Nanobody design against a Shewanella STAS domain

A lysine in a loop of the target stands out at this site: the starting nanobody lays tyrosines against it and meets its charge with an aspartate. The target is a STAS domain-containing protein from Shewanella. All structures and binding outcomes here come from a structure prediction model, not from measurement.

Target sequence: MTDQTIKLDSELTIRNIQPIFARLSELLTHDKLLHIDVSQLSRVDTAGAQLLYLFSQTCNARSLKVEWQGGQPELRSNLKSLGIVIPELQSDTQEKML

Starting nanobody: QVQLVESGGGLVQAGGSLRLSCTASGRTDSIRSTAWFRQAPGKEREFLATVYFDDDEAYYMDSVKGRFTISRDKGKNTVYLQMDSLKPEDTAVYYCTAKLKDAPYLRYWGQGTQVTVSS

Predicted starting complex, target first:
Amino acid sequence: MTDQTIKLDSELTIRNIQPIFARLSELLTHDKLLHIDVSQLSRVDTAGAQLLYLFSQTCNARSLKVEWQGGQPELRSNLKSLGIVIPELQSDTQEKML
Amino acid sequence: QVQLVESGGGLVQAGGSLRLSCTASGRTDSIRSTAWFRQAPGKEREFLATVYFDDDEAYYMDSVKGRFTISRDKGKNTVYLQMDSLKPEDTAVYYCTAKLKDAPYLRYWGQGTQVTVSS
Repeated sequence: MTDQTIKLDSELTIRNIQPIFARLSELLTHDKLLHIDVSQLSRVDTAGAQLLYLFSQTCNARSLKVEWQGGQPELRSNLKSLGIVIPELQSDTQEKML
Repeated sequence: QVQLVESGGGLVQAGGSLRLSCTASGRTDSIRSTAWFRQAPGKEREFLATVYFDDDEAYYMDSVKGRFTISRDKGKNTVYLQMDSLKPEDTAVYYCTAKLKDAPYLRYWGQGTQVTVSS
């Protein structure tokens, strides 16, 4: 039931990135829906932000089926301050109006 | 651009059923998938279920699997969410959303329809 889901904890940083990278890489080999739950994630460093960016870009480039859950305002602020845009984590209110 | 209009919300007793409809207009031939979200007061929006148009595969979160069913009427550009065995915790505004084939990271949202489940 959770084989297609990864739920991130409060931090994604260089200190904990390796097992998360391995799990995300494994998910990319599936042809079912990928569910990425970042609802508890609030803190990323550059390595963590780059991993999320790469995952998002890879999913889109391969036309994978992916759904993202959550995204605290602090996470969005962290990503913005690092200059990294992950479209799936942007405020949907602004996109809805466009 | 794609416009989405939800309908079918309302008040229902616990254990009851509702069927939500989502009718698309605009660039409907470009839709890759339609997904349902809900948002209860004071909570973040929650992904519930999605159907992909190229293979008609549907996917459900565990919280609704077995109770909610997505289906399509291709001739009417309409997607349905059949909701059975409703619980008070299903009370929320339900949103229909769509992703297009040529911009899969961009999501279009409907206005939402209120579902209230009384105990």

Residues are numbered sequentially along each chain, not by an antibody scheme. That lysine is the target's K65, with L33 and E67 nearby. Every mutation is in the nanobody, and each design is compared with the reference, the best design so far, beginning with the starting sequence.

1. Problem: Y59 in CDR2 rests against the target's K32, L33 and K65 and hydrogen bonds to K65. What does Y59R do? Solution: It is predicted to weaken binding and is dropped. R59 keeps to L33, touching it and hydrogen bonding to its backbone, but leaves K32 and K65. A positive charge probably sits poorly between these lysines.

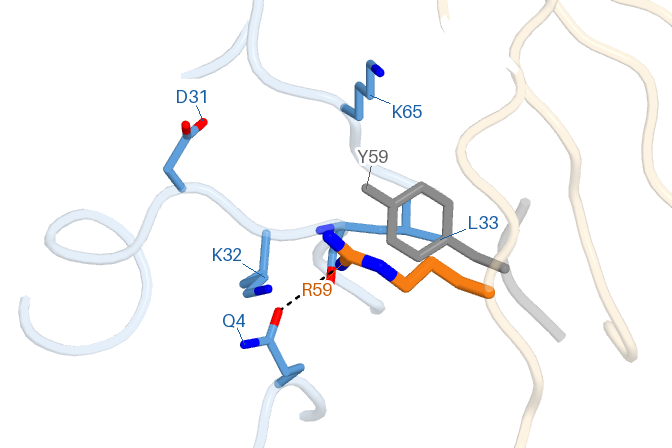
Y59R beside target K32, L33 and K65, with the old side chain gray, the new one orange and target residues blue. The close-ups each come from a single predicted structure, whose polar contacts are dashed; the text counts only contacts that most of the models share.

2. Problem: Y52, also in CDR2, lies against the target's L33 and the side chain of K65. How does Y52E fare? Solution: The calculation strongly disfavors it, and the reference stands. The model cannot place the nanobody with confidence, so no new contacts can be read. Glutamate might seem a partner for K65, but it likely gives up needed nonpolar surface and brings negative charge near the target's E67.

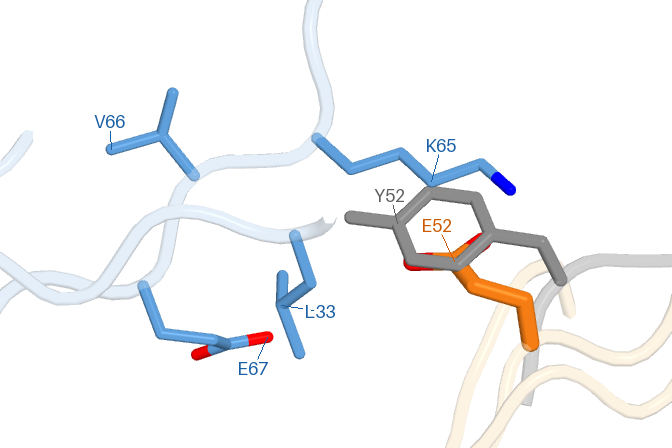
Y52E with target L33, K65, V66 and E67.

3. Problem: Y59 spans the target's K32, L33 and K65. What happens with the small, branched side chain of Y59V? Solution: It is predicted to impair binding severely and is discarded. V59 touches only L33. The nanobody's T50 and Y52 gain hydrogen bonds to the target's E67, but these apparently cannot make up for a side chain too short to cover the patch.

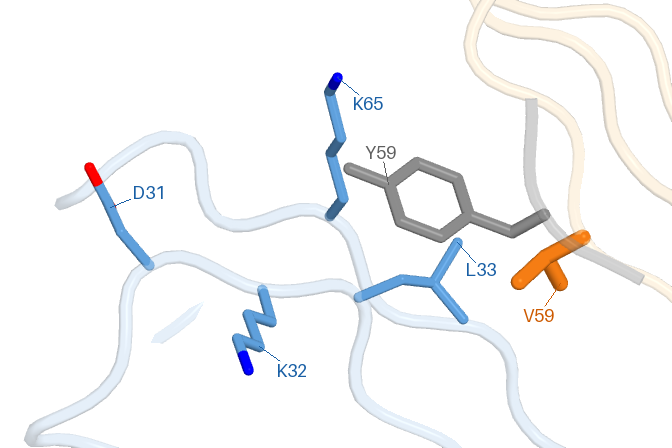
Y59V near target D31, K32, L33 and K65.

4. Problem: R32 in CDR1 leans on the target's S63 and hydrogen bonds to its backbone. What follows from R32V? Solution: The mutation is predicted to destabilize the complex, so R32 stays. V32 makes no lasting contact with the target. Arginine's reach and hydrogen bond donors probably suit this loop backbone, and valine offers neither.

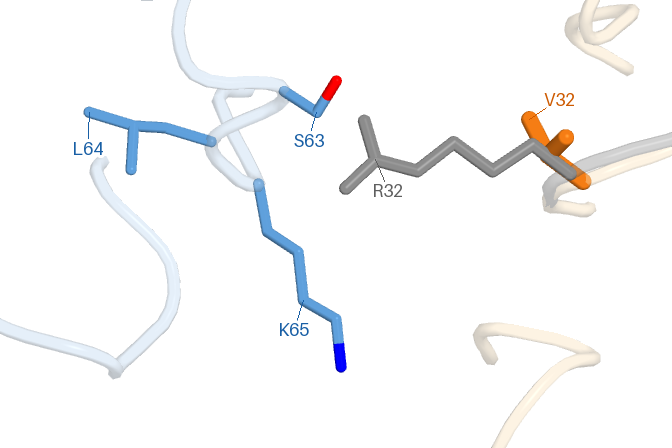
R32V with target S63, L64 and K65.

5. Problem: Neither D29 nor S33 in CDR1 is in steady contact with the target. What do D29F and S33A do together? Solution: Predicted binding is essentially unchanged, and neither is kept. F29 and A33 also stay clear of the target. Contacts appear elsewhere, including a hydrogen bond from the nanobody's K99 to the backbone of target V66, but bring no evident benefit.

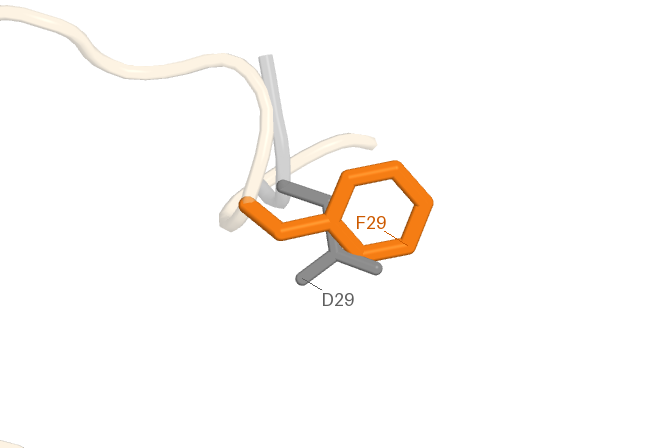
D29F, with no target residue close enough to be drawn.

6. Problem: Y59 offers a ring to the target's K32, L33 and K65, as well as a hydrogen bond to K65. How does Y59L compare? Solution: The calculation rates the two about equally, and tyrosine remains. L59 settles against the target's L33 and H35, while the nanobody's F47 gains contact with H35 and Q69. Leucine reaches farther than valine, and this alternative packing may offset the lost bond to K65.

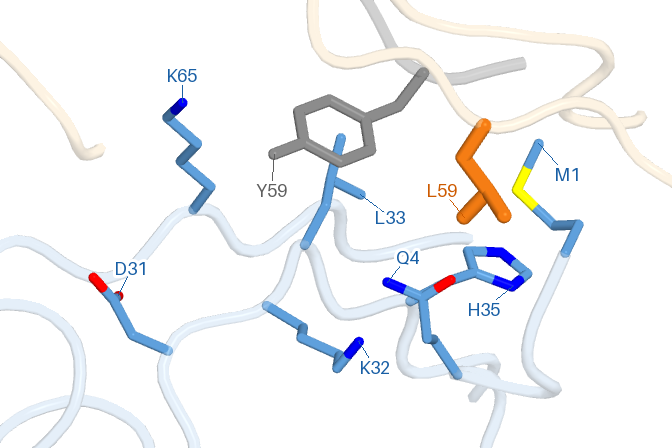
Y59L among target K32, L33, H35 and K65.

7. Problem: Y105 in CDR3 sits against the target's helical residues N60 and P87. What is the effect of Y105R? Solution: It is predicted to strengthen binding, and this design becomes the reference. R105 retains both contacts, hydrogen bonds to the target's S56 and lies along E88, forming a salt bridge with it. Arginine likely fits because its long stem can pack while its charged tip reaches polar partners.

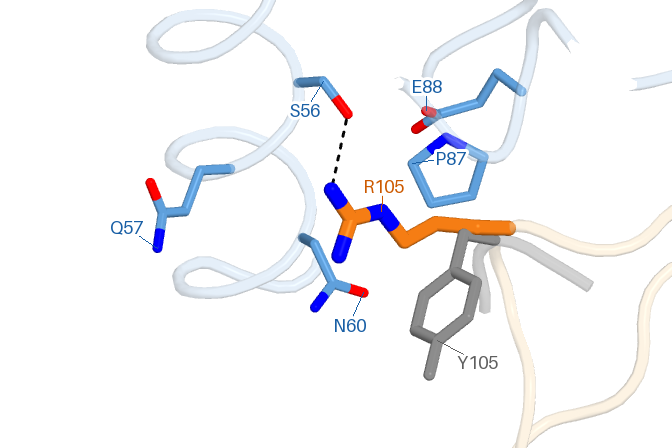
Y105R with target S56, Q57, N60, P87 and E88.

8. Problem: In the new reference, Y59 touches the target's L33 and K65 and still hydrogen bonds to K65. What does the larger ring of Y59W do? Solution: It is disfavored by the calculation and set aside. W59 lies against the target's L33 and H35 and lets go of K65. Leucine made similar contacts at no apparent cost in the earlier reference, so the contacts alone do not explain this result.

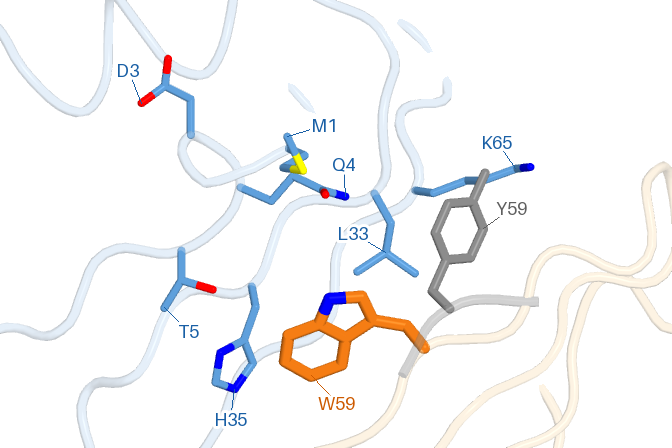
Y59W near target Q4, L33, H35 and K65.

9. Problem: E57 in CDR2 now forms a salt bridge with the target's K65, while L106 in CDR3 has no regular partner. How do E57R and L106R fare together? Solution: The pair is predicted to impair binding and is dropped. R57 loses the bridge and only grazes the target's D31 and K65. R106 reaches the target's E95 and K96, which puts like charges close together. Either arginine could be responsible, since each approaches a lysine.

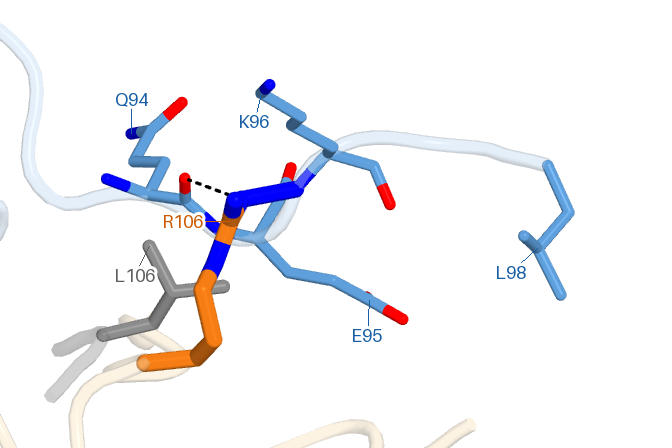
L106R with target Q94, E95, K96 and L98.

10. Problem: R105 contacts the target's N60, P87 and E88, with a hydrogen bond to S56 and a salt bridge to E88. What does R105F change? Solution: It is predicted to weaken binding, so arginine stays. F105 covers N60, P87 and E88 but can form neither polar link, and the nanobody's K99 loses its hold on the target's V66 and E67. Packing alone seems unable to replace the charged tip.

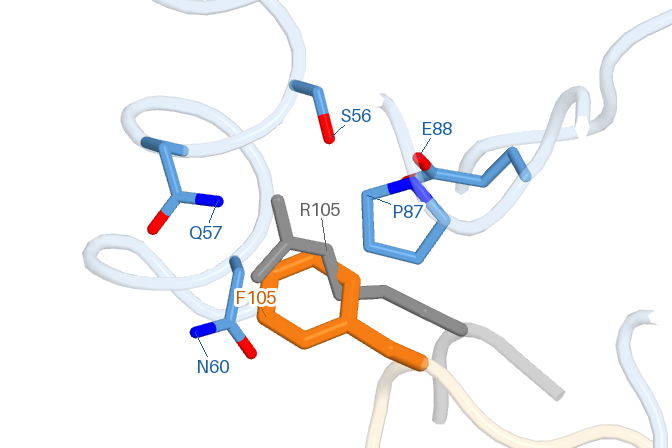
R105F beside target S56, N60, P87 and E88.

11. Problem: D29 has no steady partner, and Y59 rests on the target's L33 and K65, hydrogen bonding to the latter. What comes of combining D29F and Y59W? Solution: The combination is predicted to stabilize the complex, and both mutations enter the reference. W59 now covers the target's Q4, K32 and L33, and the nanobody's T50 gains a hydrogen bond to E67. F29 still makes no lasting contact. Design 8 differs only in lacking F29, which suggests that this residue helps indirectly alongside W59, though the contacts do not show how.

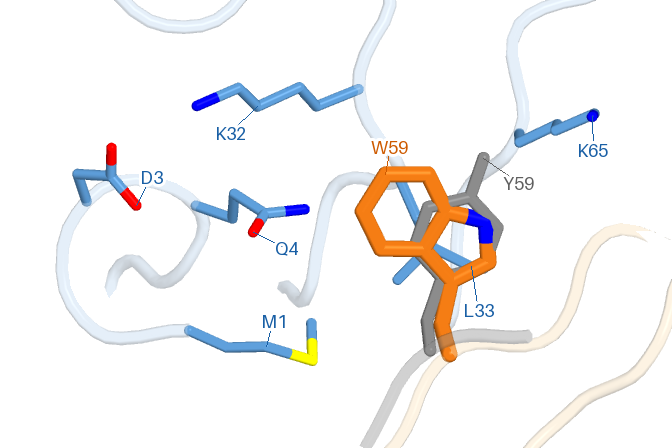
Y59W with target Q4, K32, L33 and K65.

12. Problem: R105 now hydrogen bonds to the target's S56 and Q57, besides touching N60 and P87 and pairing with E88. How does the long but neutral side chain of R105M do? Solution: The calculation disfavors it heavily, and it is not kept. M105 touches S56, N60 and P87 but loses the hydrogen bonds and all contact with E88. Length and flexibility are apparently not enough without arginine's polar end.

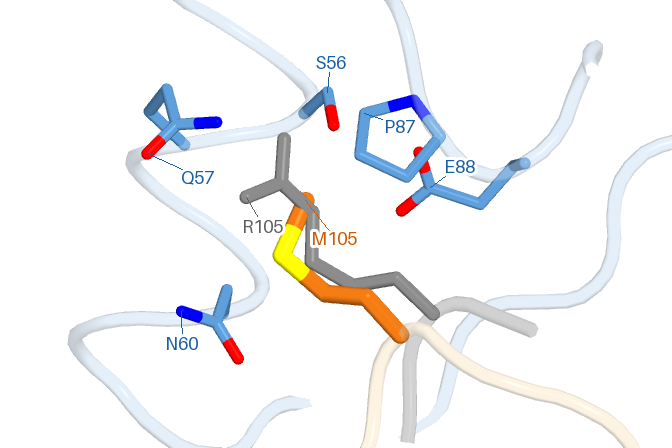
R105M among target S56, Q57, N60, P87 and E88.

13. Problem: R107 in CDR3 forms a salt bridge with the target's E67. What happens with R107H? Solution: Predicted binding stays about level, and the reference keeps R107. H107 hydrogen bonds to E67 instead. The nanobody's T50 and Y52 lose their bonds to that glutamate, while F47 and T50 gain contact with the target's L33. A hydrogen bond donor may suffice here, helped by this repacking.

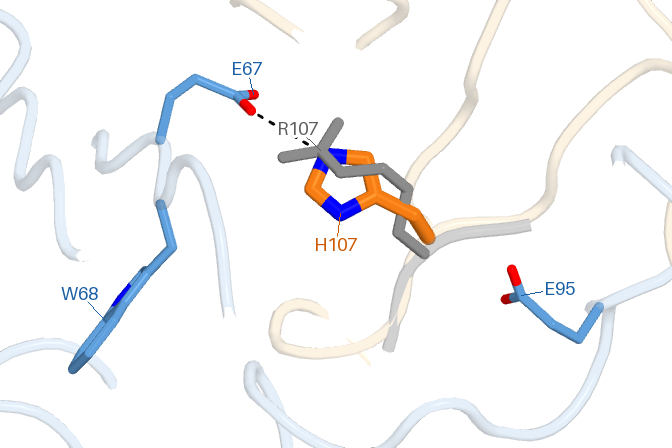
R107H with target E67, W68 and E95.

14. Problem: Y52 lies along the target's K65 and, in this reference, hydrogen bonds to E67. What is the result of Y52I? Solution: It is predicted to destabilize the complex greatly and is discarded. As with glutamate, no reliable binding arrangement emerges. Isoleucine is nonpolar, so that property alone seems insufficient; the position probably needs tyrosine's flat ring, its hydroxyl or both.

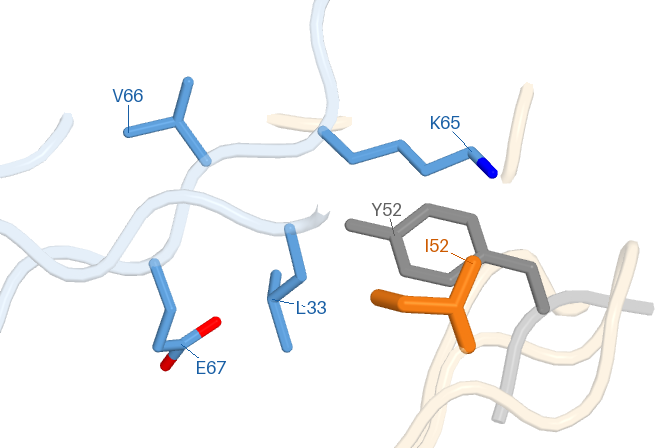
Y52I near target L33, K65, V66 and E67.

15. Problem: W59 covers the target's Q4, K32 and L33, with lysines close at hand. How does the negative charge of W59E fare? Solution: The model predicts much weaker binding, and tryptophan stays. E59 touches only L33 and forms no salt bridge, although the nanobody's D54 gains one with the target's K65. With arginine also disfavored earlier, this position appears to prefer uncharged packing to either charge.

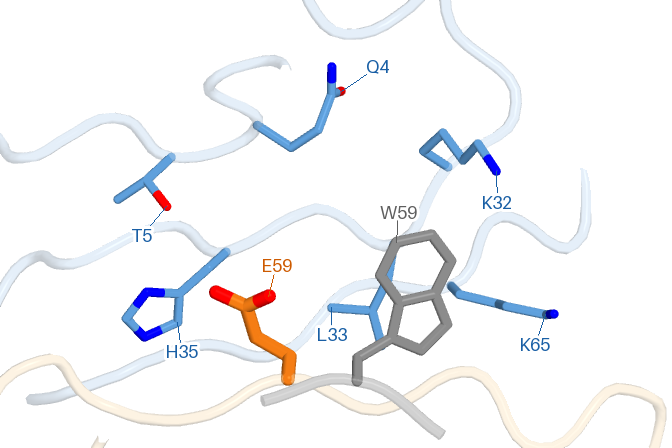
W59E with target Q4, K32, L33 and K65.

16. Problem: Y108 in CDR3 only brushes the target's E95. What does Y108R do? Solution: It is favored by the calculation and joins the reference. R108 itself merely grazes the target's T93, while the nanobody's R32 gains a hydrogen bond to the backbone of L64. Longer-range attraction to this acidic stretch of the target is possible, but the direct contacts of R108 do not account for the gain.

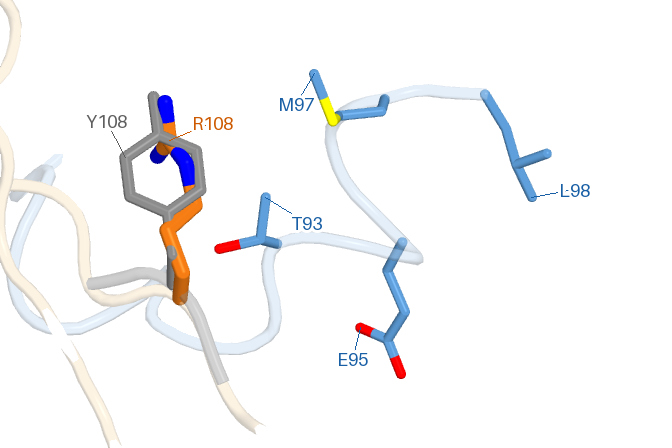
Y108R beside target T93, E95, M97 and L98.

17. Problem: W59 rests on the target's Q4, K32 and L33, and R105 engages S56, Q57, N60, P87 and E88. What follows when W59Y and R105Y restore the starting tyrosines? Solution: Together they are predicted to impair binding sharply, and neither is kept. Y59 touches the target's M1, K32 and L33 and regains its hydrogen bond to K65. Y105 packs against N60, P87 and E88 without arginine's polar links. That loss is a plausible cause, given the other designs at 105, but the two effects cannot be separated.

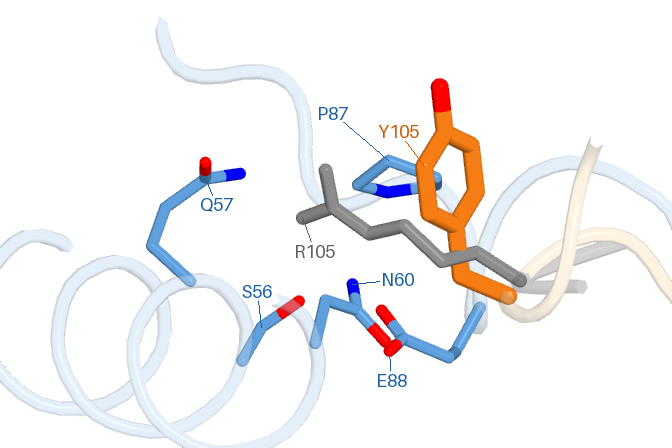
R105Y with target S56, Q57, N60, P87 and E88.

18. Problem: Y52 contacts the target's L33 and K65 and hydrogen bonds to E67, while R105 holds the patch around S56, N60 and E88. How do Y52F and R105Y fare together? Solution: The pair is strongly disfavored by the calculation, leaving the reference unchanged. F52 keeps its packing but has no hydroxyl for E67, and Y105 touches only N60 and E88. The nanobody's M61 and D62 also release the target's N-terminus. Both mutations remove polar links, so the cost cannot be assigned to the missing hydroxyl alone.

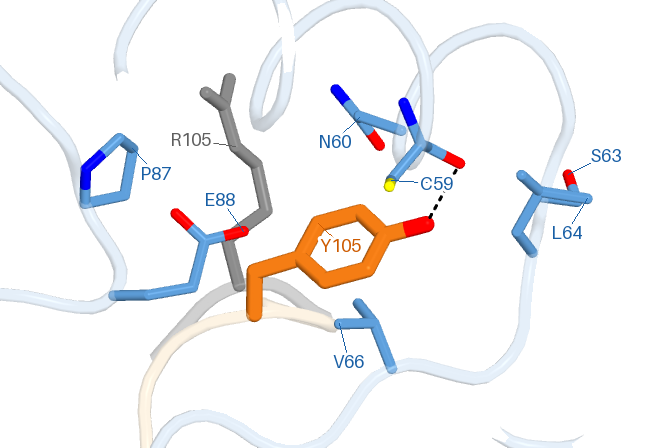
R105Y near target N60, P87 and E88.

19. Problem: S33 in CDR1 is in only faint contact with the target's E67, as R108 is with T93. What do S33K and R108Y do together? Solution: They are predicted to weaken binding greatly and are dropped. K33 forms a salt bridge with E67, and Y108 has no steady partner. The nanobody shifts on the target, and its framework residue F47 loses contact with H35, E67 and Q69. Lysine may crowd an already well-attended glutamate, but undoing Y108R could also contribute.

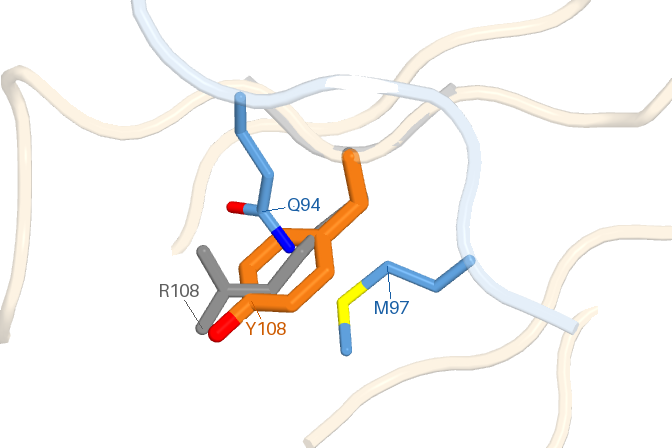
R108Y with target Q94 and M97, the old nanobody laid onto the new pose.

The best design overall is design 16, which carries D29F, Y59W, Y105R and Y108R. It is predicted to bind far better than the starting nanobody, and its interface is modelled with confidence.

Final nanobody: QVQLVESGGGLVQAGGSLRLSCTASGRTFSIRSTAWFRQAPGKEREFLATVYFDDDEAWYMDSVKGRFTISRDKGKNTVYLQMDSLKPEDTAVYYCTAKLKDAPRLRRWGQGTQVTVSS

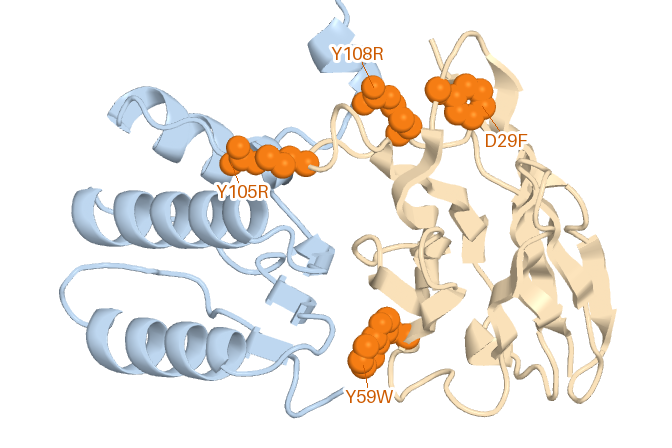
The whole final complex, with the target pale blue, the nanobody pale orange and the side chains that differ from the start as orange spheres.

The predictions favor a binder that surrounds the target's K65 and E67 with complementary groups. In the final model, the nanobody's D55 and E57 pair with K65, its K99 and R107 pair with E67, and its T50 and Y52 add hydrogen bonds to E67. Tyrosine is preferred at 52, where it also covers L33 and K65, while 107 tolerates histidine. From the framework, R45 and F47 make backbone hydrogen bonds with the target's Q69, and M61 and D62 meet its N-terminus.

Elsewhere the calculation favors arginine at 105, for the target's S56, Q57 and E88, and at 32, for the backbone of S63 and L64. Arginine is also favored at 108, for less evident reasons. Position 59 suits a sizeable uncharged side chain over the target's L33: tyrosine or leucine in the starting context, or tryptophan when accompanied by F29.

The predictions argue against glutamate or isoleucine at 52, a small or charged residue at 59, and the neutral side chains tried at 32 and 105. They also suggest caution with positive charges placed near the target's lysines, and with any new salt bridge that comes at the expense of existing framework contacts.